# Varying a nanobody against a Saprospira CoA-binding domain-containing protein

The target is a CoA-binding domain-containing protein from Saprospira, possibly a single domain of it.

Target sequence: MSTLIIGASSKPDRYAYEAARRLLAIGETVYPLGYRAGKTAGELDILTSIPADLAVDSITLYLRPELQEEYFEQIVALAPKRIIFNPGTENPAFQQRLQAALPQAEIMAACTLVLINLDQY

Starting nanobody, numbered sequentially along the chain: QVQLQESGGGLVQAGGSLRLSCAASGSTSNIDGMGWYRQAPGKQREFVAISFGDANTYAGSVKGRFTISRDNAKNTVYLQMNSLEPEDTAVYYCNVMKGFDDYWGQGTQVTVSA

Predicted complex (target, then binder):
């Protein structure tokens, strides 16, 4: 399975960094997307734009609500099966708009690390 | 490390209210978040609510009916559950996020009868 992380970080003390590490450890293909280039999860390159023809099963957001709007069209174009809003990223209006555009997507508030620990990712 | 004790569960009729409490003890410095999950018979454990930093977040099924609050001085999180429905019947688990680890209580049963 494959996951796009929106809000990736090169800082090892950030939840997005650890999420990338743990997703790789469970065999997930990980595409970390961030504002700044760098490395996450050790040596994985952070993307600063979504590659053409990317397909992912899940998107997990580690991005503050006020920064999310610019990704709306890209998220809709990717049409993932699941979109996860991690704690502190919840945005009810944005989530409602995404659900309307992606009626088949599971859009949820959850902690990615907890989902991994519960074997529910 | 971190020990969690839930309380406040019980039997209540539909439309009723309960207040859950969870106190954290042990290594309680640098707790990032405290919250609640639940597990109904035959279902997976699911997110209910979390107080993380300055934000409170709720699952869609409980928004407007449940209120999470947190007393950082006591390392205690509360869940006020109003307008309870039979579908809220579950074991409710306290969850603490500290660093990148999560800690769980043993659970408290909430049963909502028709």
């Amino acid at each position: 399975m494959s996951t796009l992380i929106i809000g990736a970080s090169s800082k090892p003390d950030r939840y997005a960094y650890e999420a990338a590490r743990r997703l790789l450890a469970i065999g997930e293909t990980v595409y970390p997307l961030g504002y700044r280039a760098g490395k996450t999860a050790g040596e994985l390159d952070i993307l600063t734009s979504i590659p053409a023809d990317l397909a992912v099963d899940s998107i997990t957001l580690y991005l503050r609500p006020e920064l999310q709007e610019e990704y709306f069209e890209q998220i809709v174009a990717l049409a993932p099966k699941r979109i996860i809003f991690n704690p502190g990223t919840e945005n009810p209006a944005f989530q409602q708009r995404l659900q309307a555009a992606l009626p088949q997507a599971e859009i949820m508030a959850a902690c990615t690390l907890v989902l991994i620990n519960l074997d529910q990712y | 490390q971190v020990q969690l004790q839930e309380s406040g569960g019980g039997l209540v009729q539909a439309g009723g209210s309960l207040r859950l409490s969870c106190a954290a003890s042990g290594s309680t410095s640098n707790i990032d978040g405290m919250g609640w999950y639940r597990q109904a018979p035959g279902k997976q454990r699911e997110f209910v609510a979390i107080s993380f930093g300055d934000a409170n977040t709720y699952a869609g099924s409980v928004k407007g009916r449940f209120t999470i609050s947190r007393d950082n001085a006591k390392n205690t999180v509360y869940l006020q559950m109003n307008s309870l429905e039979p579908e809220d019947t579950a074991v409710y688990y306290c969850n603490v996020m500290k660093g990148f680890d999560d800690y769980w209580g043993q659970g408290t049963q909430v049963t909502v009868s028709a």

All structures and binding effects here are predictions from modelled interfaces, not measurements.

## Variant 1

With Met97→Leu / Phe100→Leu / Asp102→Glu, all in CDR3, the nanobody is predicted to bind more weakly than the starting design. Met97 rests against target Tyr15 and Cys111, which Leu97 only grazes. The smaller Leu100 keeps target Asp13, Tyr15 and Glu18 but gives up Arg14 and Leu113, while Glu102 preserves a hydrogen bond to target Asn117. Thinner packing may explain the loss, though no single mutation can be blamed.

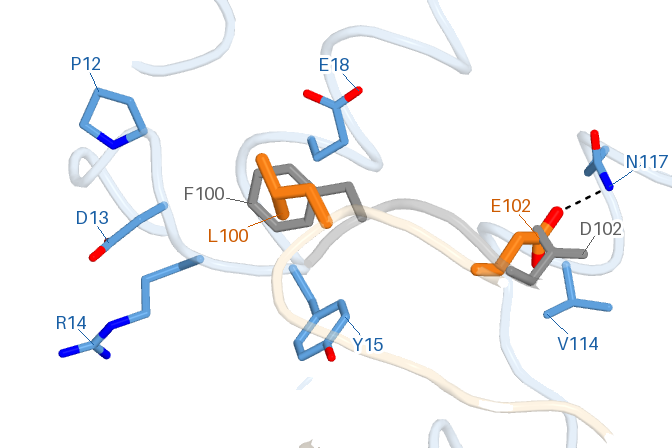
Phe100→Leu and Asp102→Glu near target Tyr15, Glu18 and Asn117, with old side chains gray, new ones orange and target residues blue. Here and below, any dashes link polar atoms that lie close in one sampled model; a bond that most other predictions lack is treated as absent in the text.

## Variant 2

Met97→Leu alone strengthens the modelled interaction, giving the best design so far. Leucine stays against target Cys111 but no longer packs on Tyr15, so added contact does not explain the gain. Its branched, less flexible side chain may cost less to hold in place than methionine.

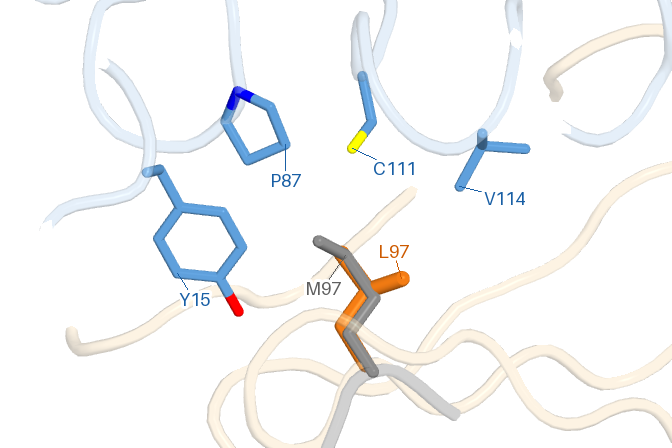
Met97→Leu among target Tyr15, Pro87, Cys111 and Val114.

## Variant 3

Thr57→Asn / Leu97→Met / Asp101→Gly is predicted to be very damaging, and the model finds no reliable way to dock this variant. In the best design so far, CDR2's Thr57 lies against target Glu90, Leu97 meets target Cys111, and Asp101 brushes target Arg22. Glycine could also loosen CDR3, but without a dependable structure the cause remains open.

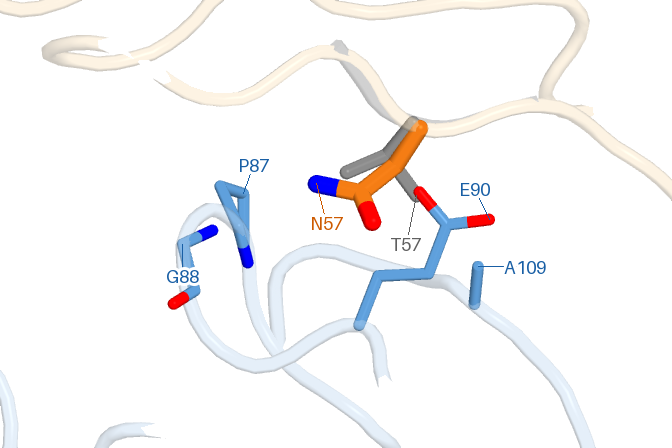
Thr57→Asn laid onto the earlier design's pose, near target Glu90 and Ala109.

## Variant 4

The variant carrying Ile50→Leu / Phe100→Leu / Asp101→Asn is predicted to bind more tightly, and all three mutations join Leu97 in the best design so far. Asn101 forms a hydrogen bond to target Arg22, which the aspartate hardly reached. In CDR2, Leu50 takes over isoleucine's contact with target Pro87. Leu100 still covers target Asp13, Arg14, Tyr15 and Glu18, though not Leu113.

Elsewhere, binder Phe47 leaves target Ala109 and binder Phe52 leaves target Tyr15. The new hydrogen bond may help offset these losses, but its contribution is not isolated.

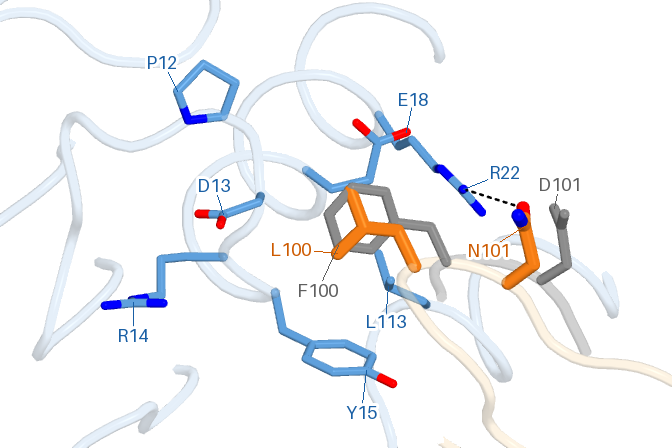
Phe100→Leu and Asp101→Asn beside target Arg14, Tyr15, Glu18 and Arg22.

## Variant 5

The modelled interaction gets much weaker with Lys98→Gln / Gly99→Asp / Leu100→Phe. Binder positions 98 and 99 go from skimming target Tyr15 to making no lasting contact, and Leu97 loses target Cys111. Yet Phe100 regains target Leu113 and binder Phe52 regains target Tyr15. The contacts give no clear reason for so large a drop, and touching more residues is evidently not enough.

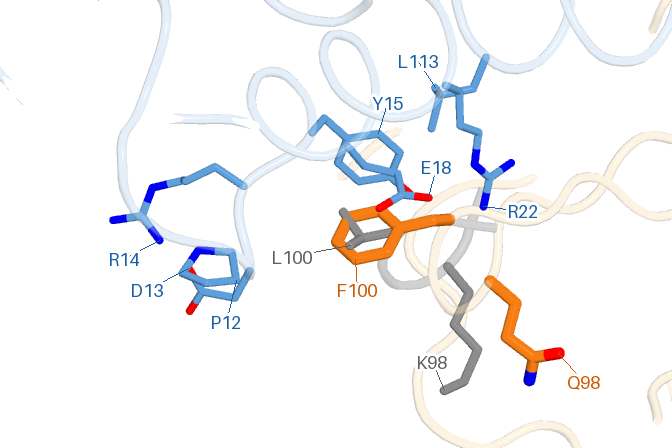
Leu100→Phe and Lys98→Gln near target Arg14, Tyr15, Glu18 and Leu113.

## Variant 6

Asp54→Gly / Gly99→Asp / Asp102→Glu is predicted to be advantageous, and this variant becomes the best design so far. Glutamate is one methylene longer than aspartate, and Glu102 now forms a salt bridge with target Arg22. It keeps the hydrogen bond to target Asn117, although packing on Val114 is lost. Framework Trp104 also gains a hydrogen bond to that asparagine.

Position 54 in CDR2 makes no persistent contact in either form, and position 99 still only grazes target Tyr15. The polar network linking two target helices is therefore the likeliest source of the gain, though the mutations arrive together.

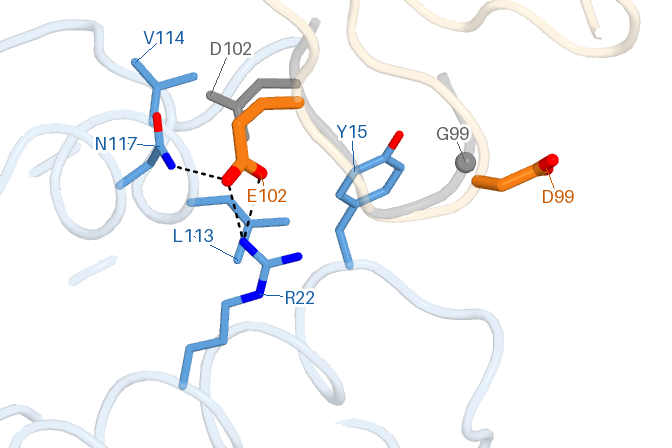
Asp102→Glu and Gly99→Asp near target Tyr15, Arg22, Val114 and Asn117.

## Variant 7

Introducing Lys98→Leu / Leu100→Phe / Asn101→Tyr makes predicted binding far weaker, with no trustworthy complex to inspect. Lys98 hardly meets the target, but Leu100 and Asn101 both hydrogen-bond to target Arg22, the former through its backbone. Two adjacent aromatic rings may be difficult to fit into that arrangement.

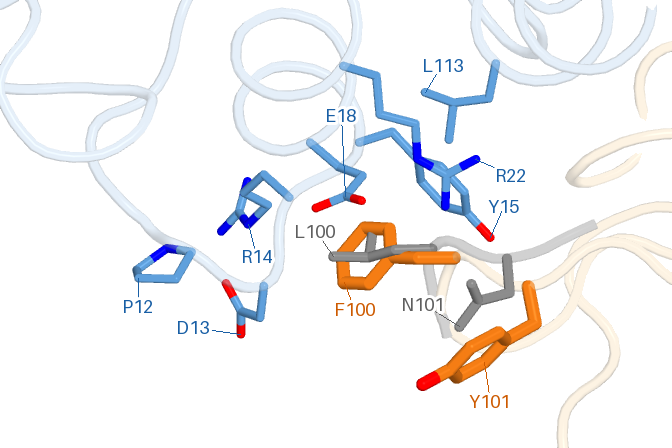
Leu100→Phe and Asn101→Tyr near target Tyr15, Glu18, Arg22 and Leu113.

## Variant 8

For Asp32→Arg / Thr57→Lys / Asp99→Pro, the prediction is much weaker binding and an uncertain placement on the target. The mutations replace two hydrogen-bonding side chains: CDR1's Asp32, paired with target Tyr15, and Thr57, paired with target Glu90. Lysine might seem a good partner for glutamate, but any benefit is hidden here. Proline also restricts the backbone and could distort CDR3.

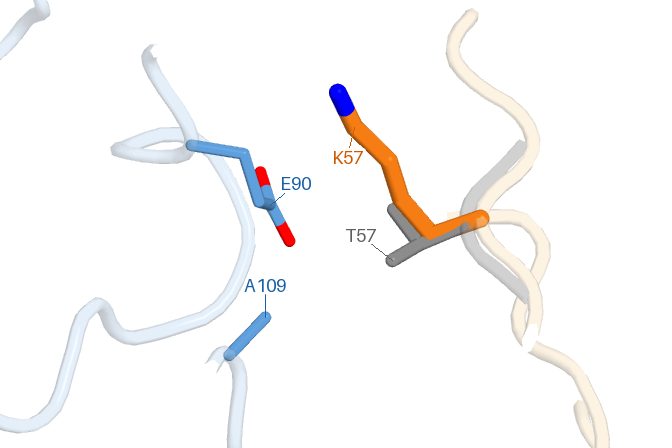
Thr57→Lys laid onto the earlier design's pose, beside target Glu90 and Ala109.

## Variant 9

Phe52→Asp / Asn95→Pro / Asn101→His is expected to be highly damaging, and no convincing bound structure emerges. Phe52 normally covers Pro87 and Gly88 in a target loop, a surface offering little to a charged aspartate. Asn95 scarcely reaches target Val114, but proline there could disturb the base of CDR3. Histidine may also fail to reproduce Asn101's hydrogen bond to target Arg22.

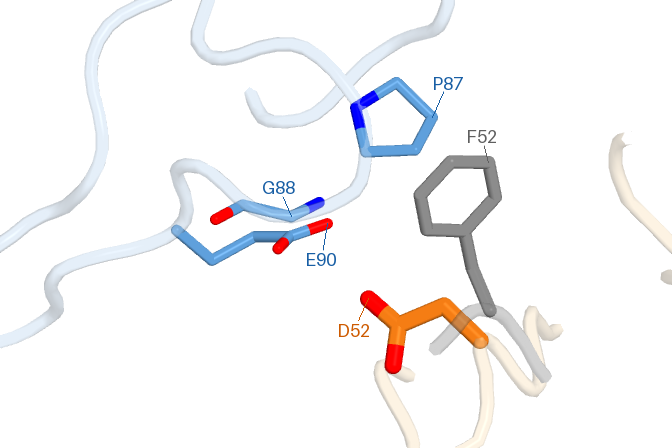
Phe52→Asp laid onto the earlier design's pose, near target Pro87, Gly88 and Glu90.

## Variant 10

With Asp32→Tyr / Phe52→Tyr / Asn101→Gln, the modelled interaction gets weaker. Tyr52 preserves the ring's packing on target Pro87 and Gly88. Tyr32 lies against target Tyr15 and Pro87, trading the hydrogen bond to Tyr15 for one to the Pro87 backbone. The longer Gln101 only brushes target Arg22, and Leu100 loses target Arg14. The new contacts apparently fail to repay those given up.

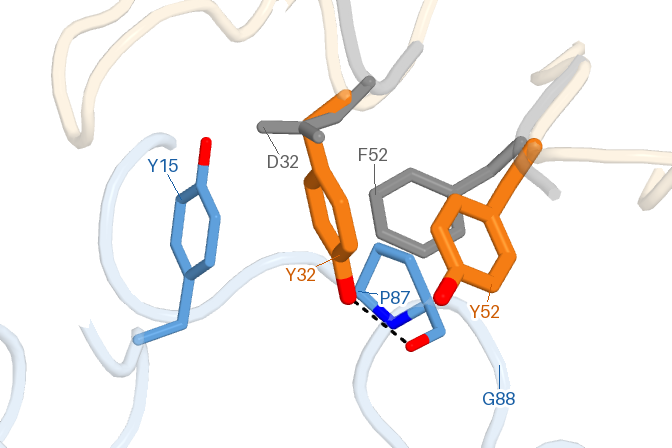
Phe52→Tyr and Asp32→Tyr beside target Tyr15, Pro87 and Gly88.

## Variant 11

The combination Asp32→Gly / Leu97→Met / Leu100→Ile is predicted to bind far more weakly, and the nanobody docks differently. Gly32 has no side chain to hold target Tyr15. Met97 shifts from target Cys111 to Glu18, Arg22 and Leu113, while Ile100 abandons leucine's broad patch and merely skims target Arg21 and Arg22. Because the whole binder moves, these contacts say little about each mutation separately.

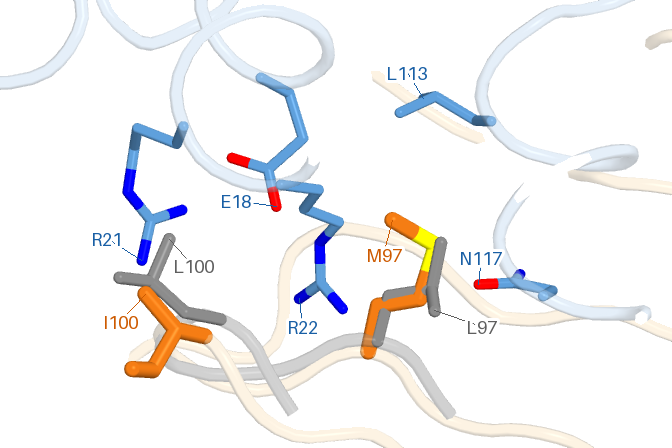
Leu100→Ile and Leu97→Met near target Glu18, Arg21, Arg22 and Leu113, with the old binder laid onto the new pose.

## Variant 12

On its own, Phe52→Ser greatly weakens the modelled interaction. Serine still touches target Pro87 but loses Gly88, and a new contact between binder Thr57 and target Ala109 does not compensate. Proline rings and the exposed backbone at glycine both pack well against flat aromatic faces, so the small, polar serine probably leaves this loop poorly covered.

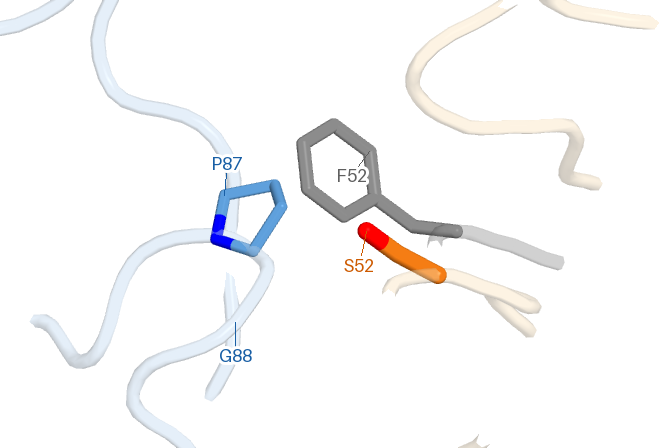
Phe52→Ser next to target Pro87 and Gly88.

## Variant 13

Predicted binding is much weaker with Phe52→Met / Asn95→Leu / Leu100→Lys. Met52 touches target Tyr15 and Pro87 but, like serine, misses Gly88. Leu95 remains at the fringe of target Val114. Lys100 adds packing on target Leu113 and a backbone hydrogen bond to Tyr15, and binder Glu102 also reaches Leu113.

However, binder Gln44 loses target Gln120, Leu97 loses target Cys111, and Asn101 no longer hydrogen-bonds to target Arg22. These scattered losses may outweigh the local gains.

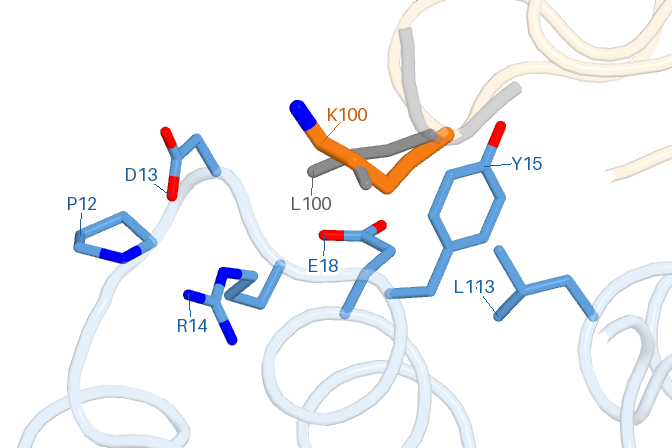
Leu100→Lys among target Asp13, Arg14, Tyr15, Glu18 and Leu113.

## Variant 14

Phe52→Gln / Leu100→Arg / Glu102→Asp is predicted to be severely damaging, leaving the binding mode unresolved. The mutations remove the ring over target Pro87 and Gly88, place a positive charge where leucine meets target Arg14, and shorten the side chain that bridges to target Arg22. Any of these could contribute.

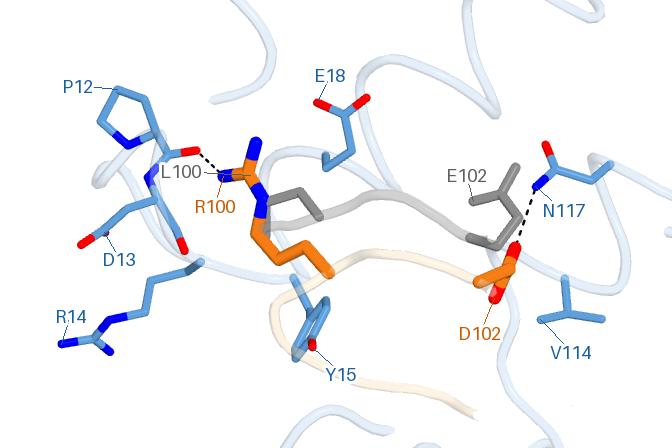
Leu100→Arg and Glu102→Asp near target Arg14, Tyr15, Glu18 and Asn117.

## Variant 15

Restoring the original residue with Leu100→Phe alone makes the modelled interaction far weaker. Phenylalanine touches the same target residues, Asp13, Arg14, Tyr15 and Glu18, and keeps the backbone hydrogen bond to Arg22. The visible loss is the hydrogen bond from binder Trp104 to target Asn117. The larger ring may shift the binder subtly, but the contacts hardly account for the size of the effect.

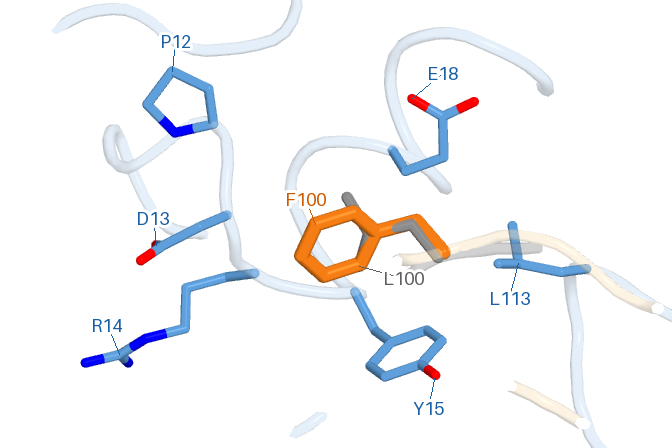
Leu100→Phe against target Asp13, Arg14, Tyr15 and Glu18.

## Variant 16

The triple reversion Leu50→Ile / Asp99→Gly / Leu100→Phe is also predicted to bind much more weakly. Ile50 keeps target Pro87, and Phe100 keeps leucine's partners. Some starting contacts return: Gly99's backbone hydrogen bond to target Tyr15, Phe47 on target Ala109, and Phe52 on target Tyr15. But Phe52 slips off target Gly88, and both Asn101 and Glu102 lose their bonds to target Arg22, which seem the more valuable interactions.

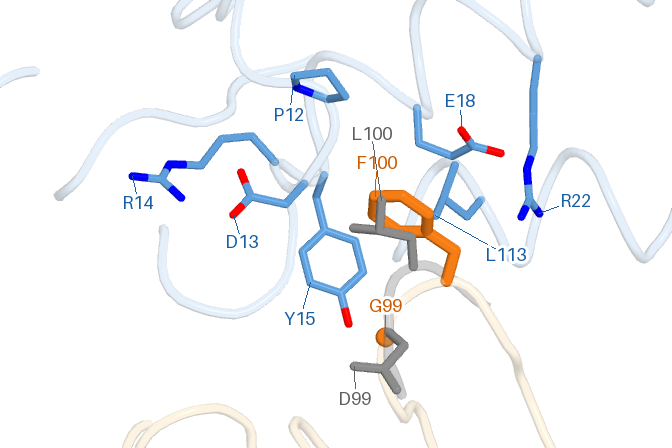
Leu100→Phe and Asp99→Gly near target Arg14, Tyr15, Glu18 and Arg22.

## The final design and what the target favors

Variant 6 is the best overall and is predicted to bind far more tightly than the start, with a confidently modelled interface. It carries Ile50→Leu / Asp54→Gly / Met97→Leu / Gly99→Asp / Phe100→Leu / Asp101→Asn / Asp102→Glu.

Final sequence: QVQLQESGGGLVQAGGSLRLSCAASGSTSNIDGMGWYRQAPGKQREFVALSFGGANTYAGSVKGRFTISRDNAKNTVYLQMNSLEPEDTAVYYCNVLKDLNEYWGQGTQVTVSA

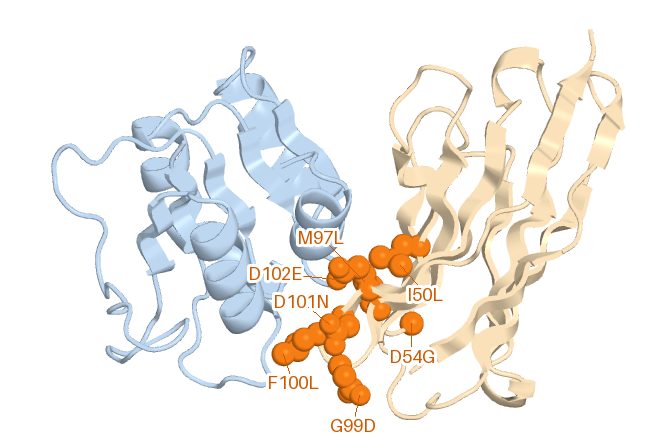
The whole final complex, with the target pale blue, the binder pale orange and side chains that differ from the start as orange spheres.

The predictions favor an aromatic ring at binder position 52, covering target Pro87 and Gly88, with leucine nearby at 50. They also favor leucine at 97, against target Cys111, and at 100, along target Asp13, Arg14, Tyr15 and Glu18. Single mutations support Phe52, Leu97 and Leu100 directly. Context matters, however: all three mutations of variant 1 appear in the final design, despite weakening predicted binding on their own as a trio.

Polar partners appear to need the right reach. Binder Asn101 and Glu102 engage target Arg22, while Glu102 and Trp104 share target Asn117. Binder Asp32 and Thr57 hydrogen-bond to target Tyr15 and Glu90, respectively. These preferences rest on combined mutations and are less certain. The framework contributes too, though it is never varied: Tyr37 and Trp104 cover target Val114 and Leu118, Arg45 meets target Leu118 and Gln120, and Gln44 also rests on that glutamine.

The predictions argue against a small polar side chain at binder position 52 and against phenylalanine at 100 in the final CDR3. More tentatively, they discourage proline in CDR3, positive charge at 100, and extra packing gained at the expense of the bonds to target Arg22 and Asn117.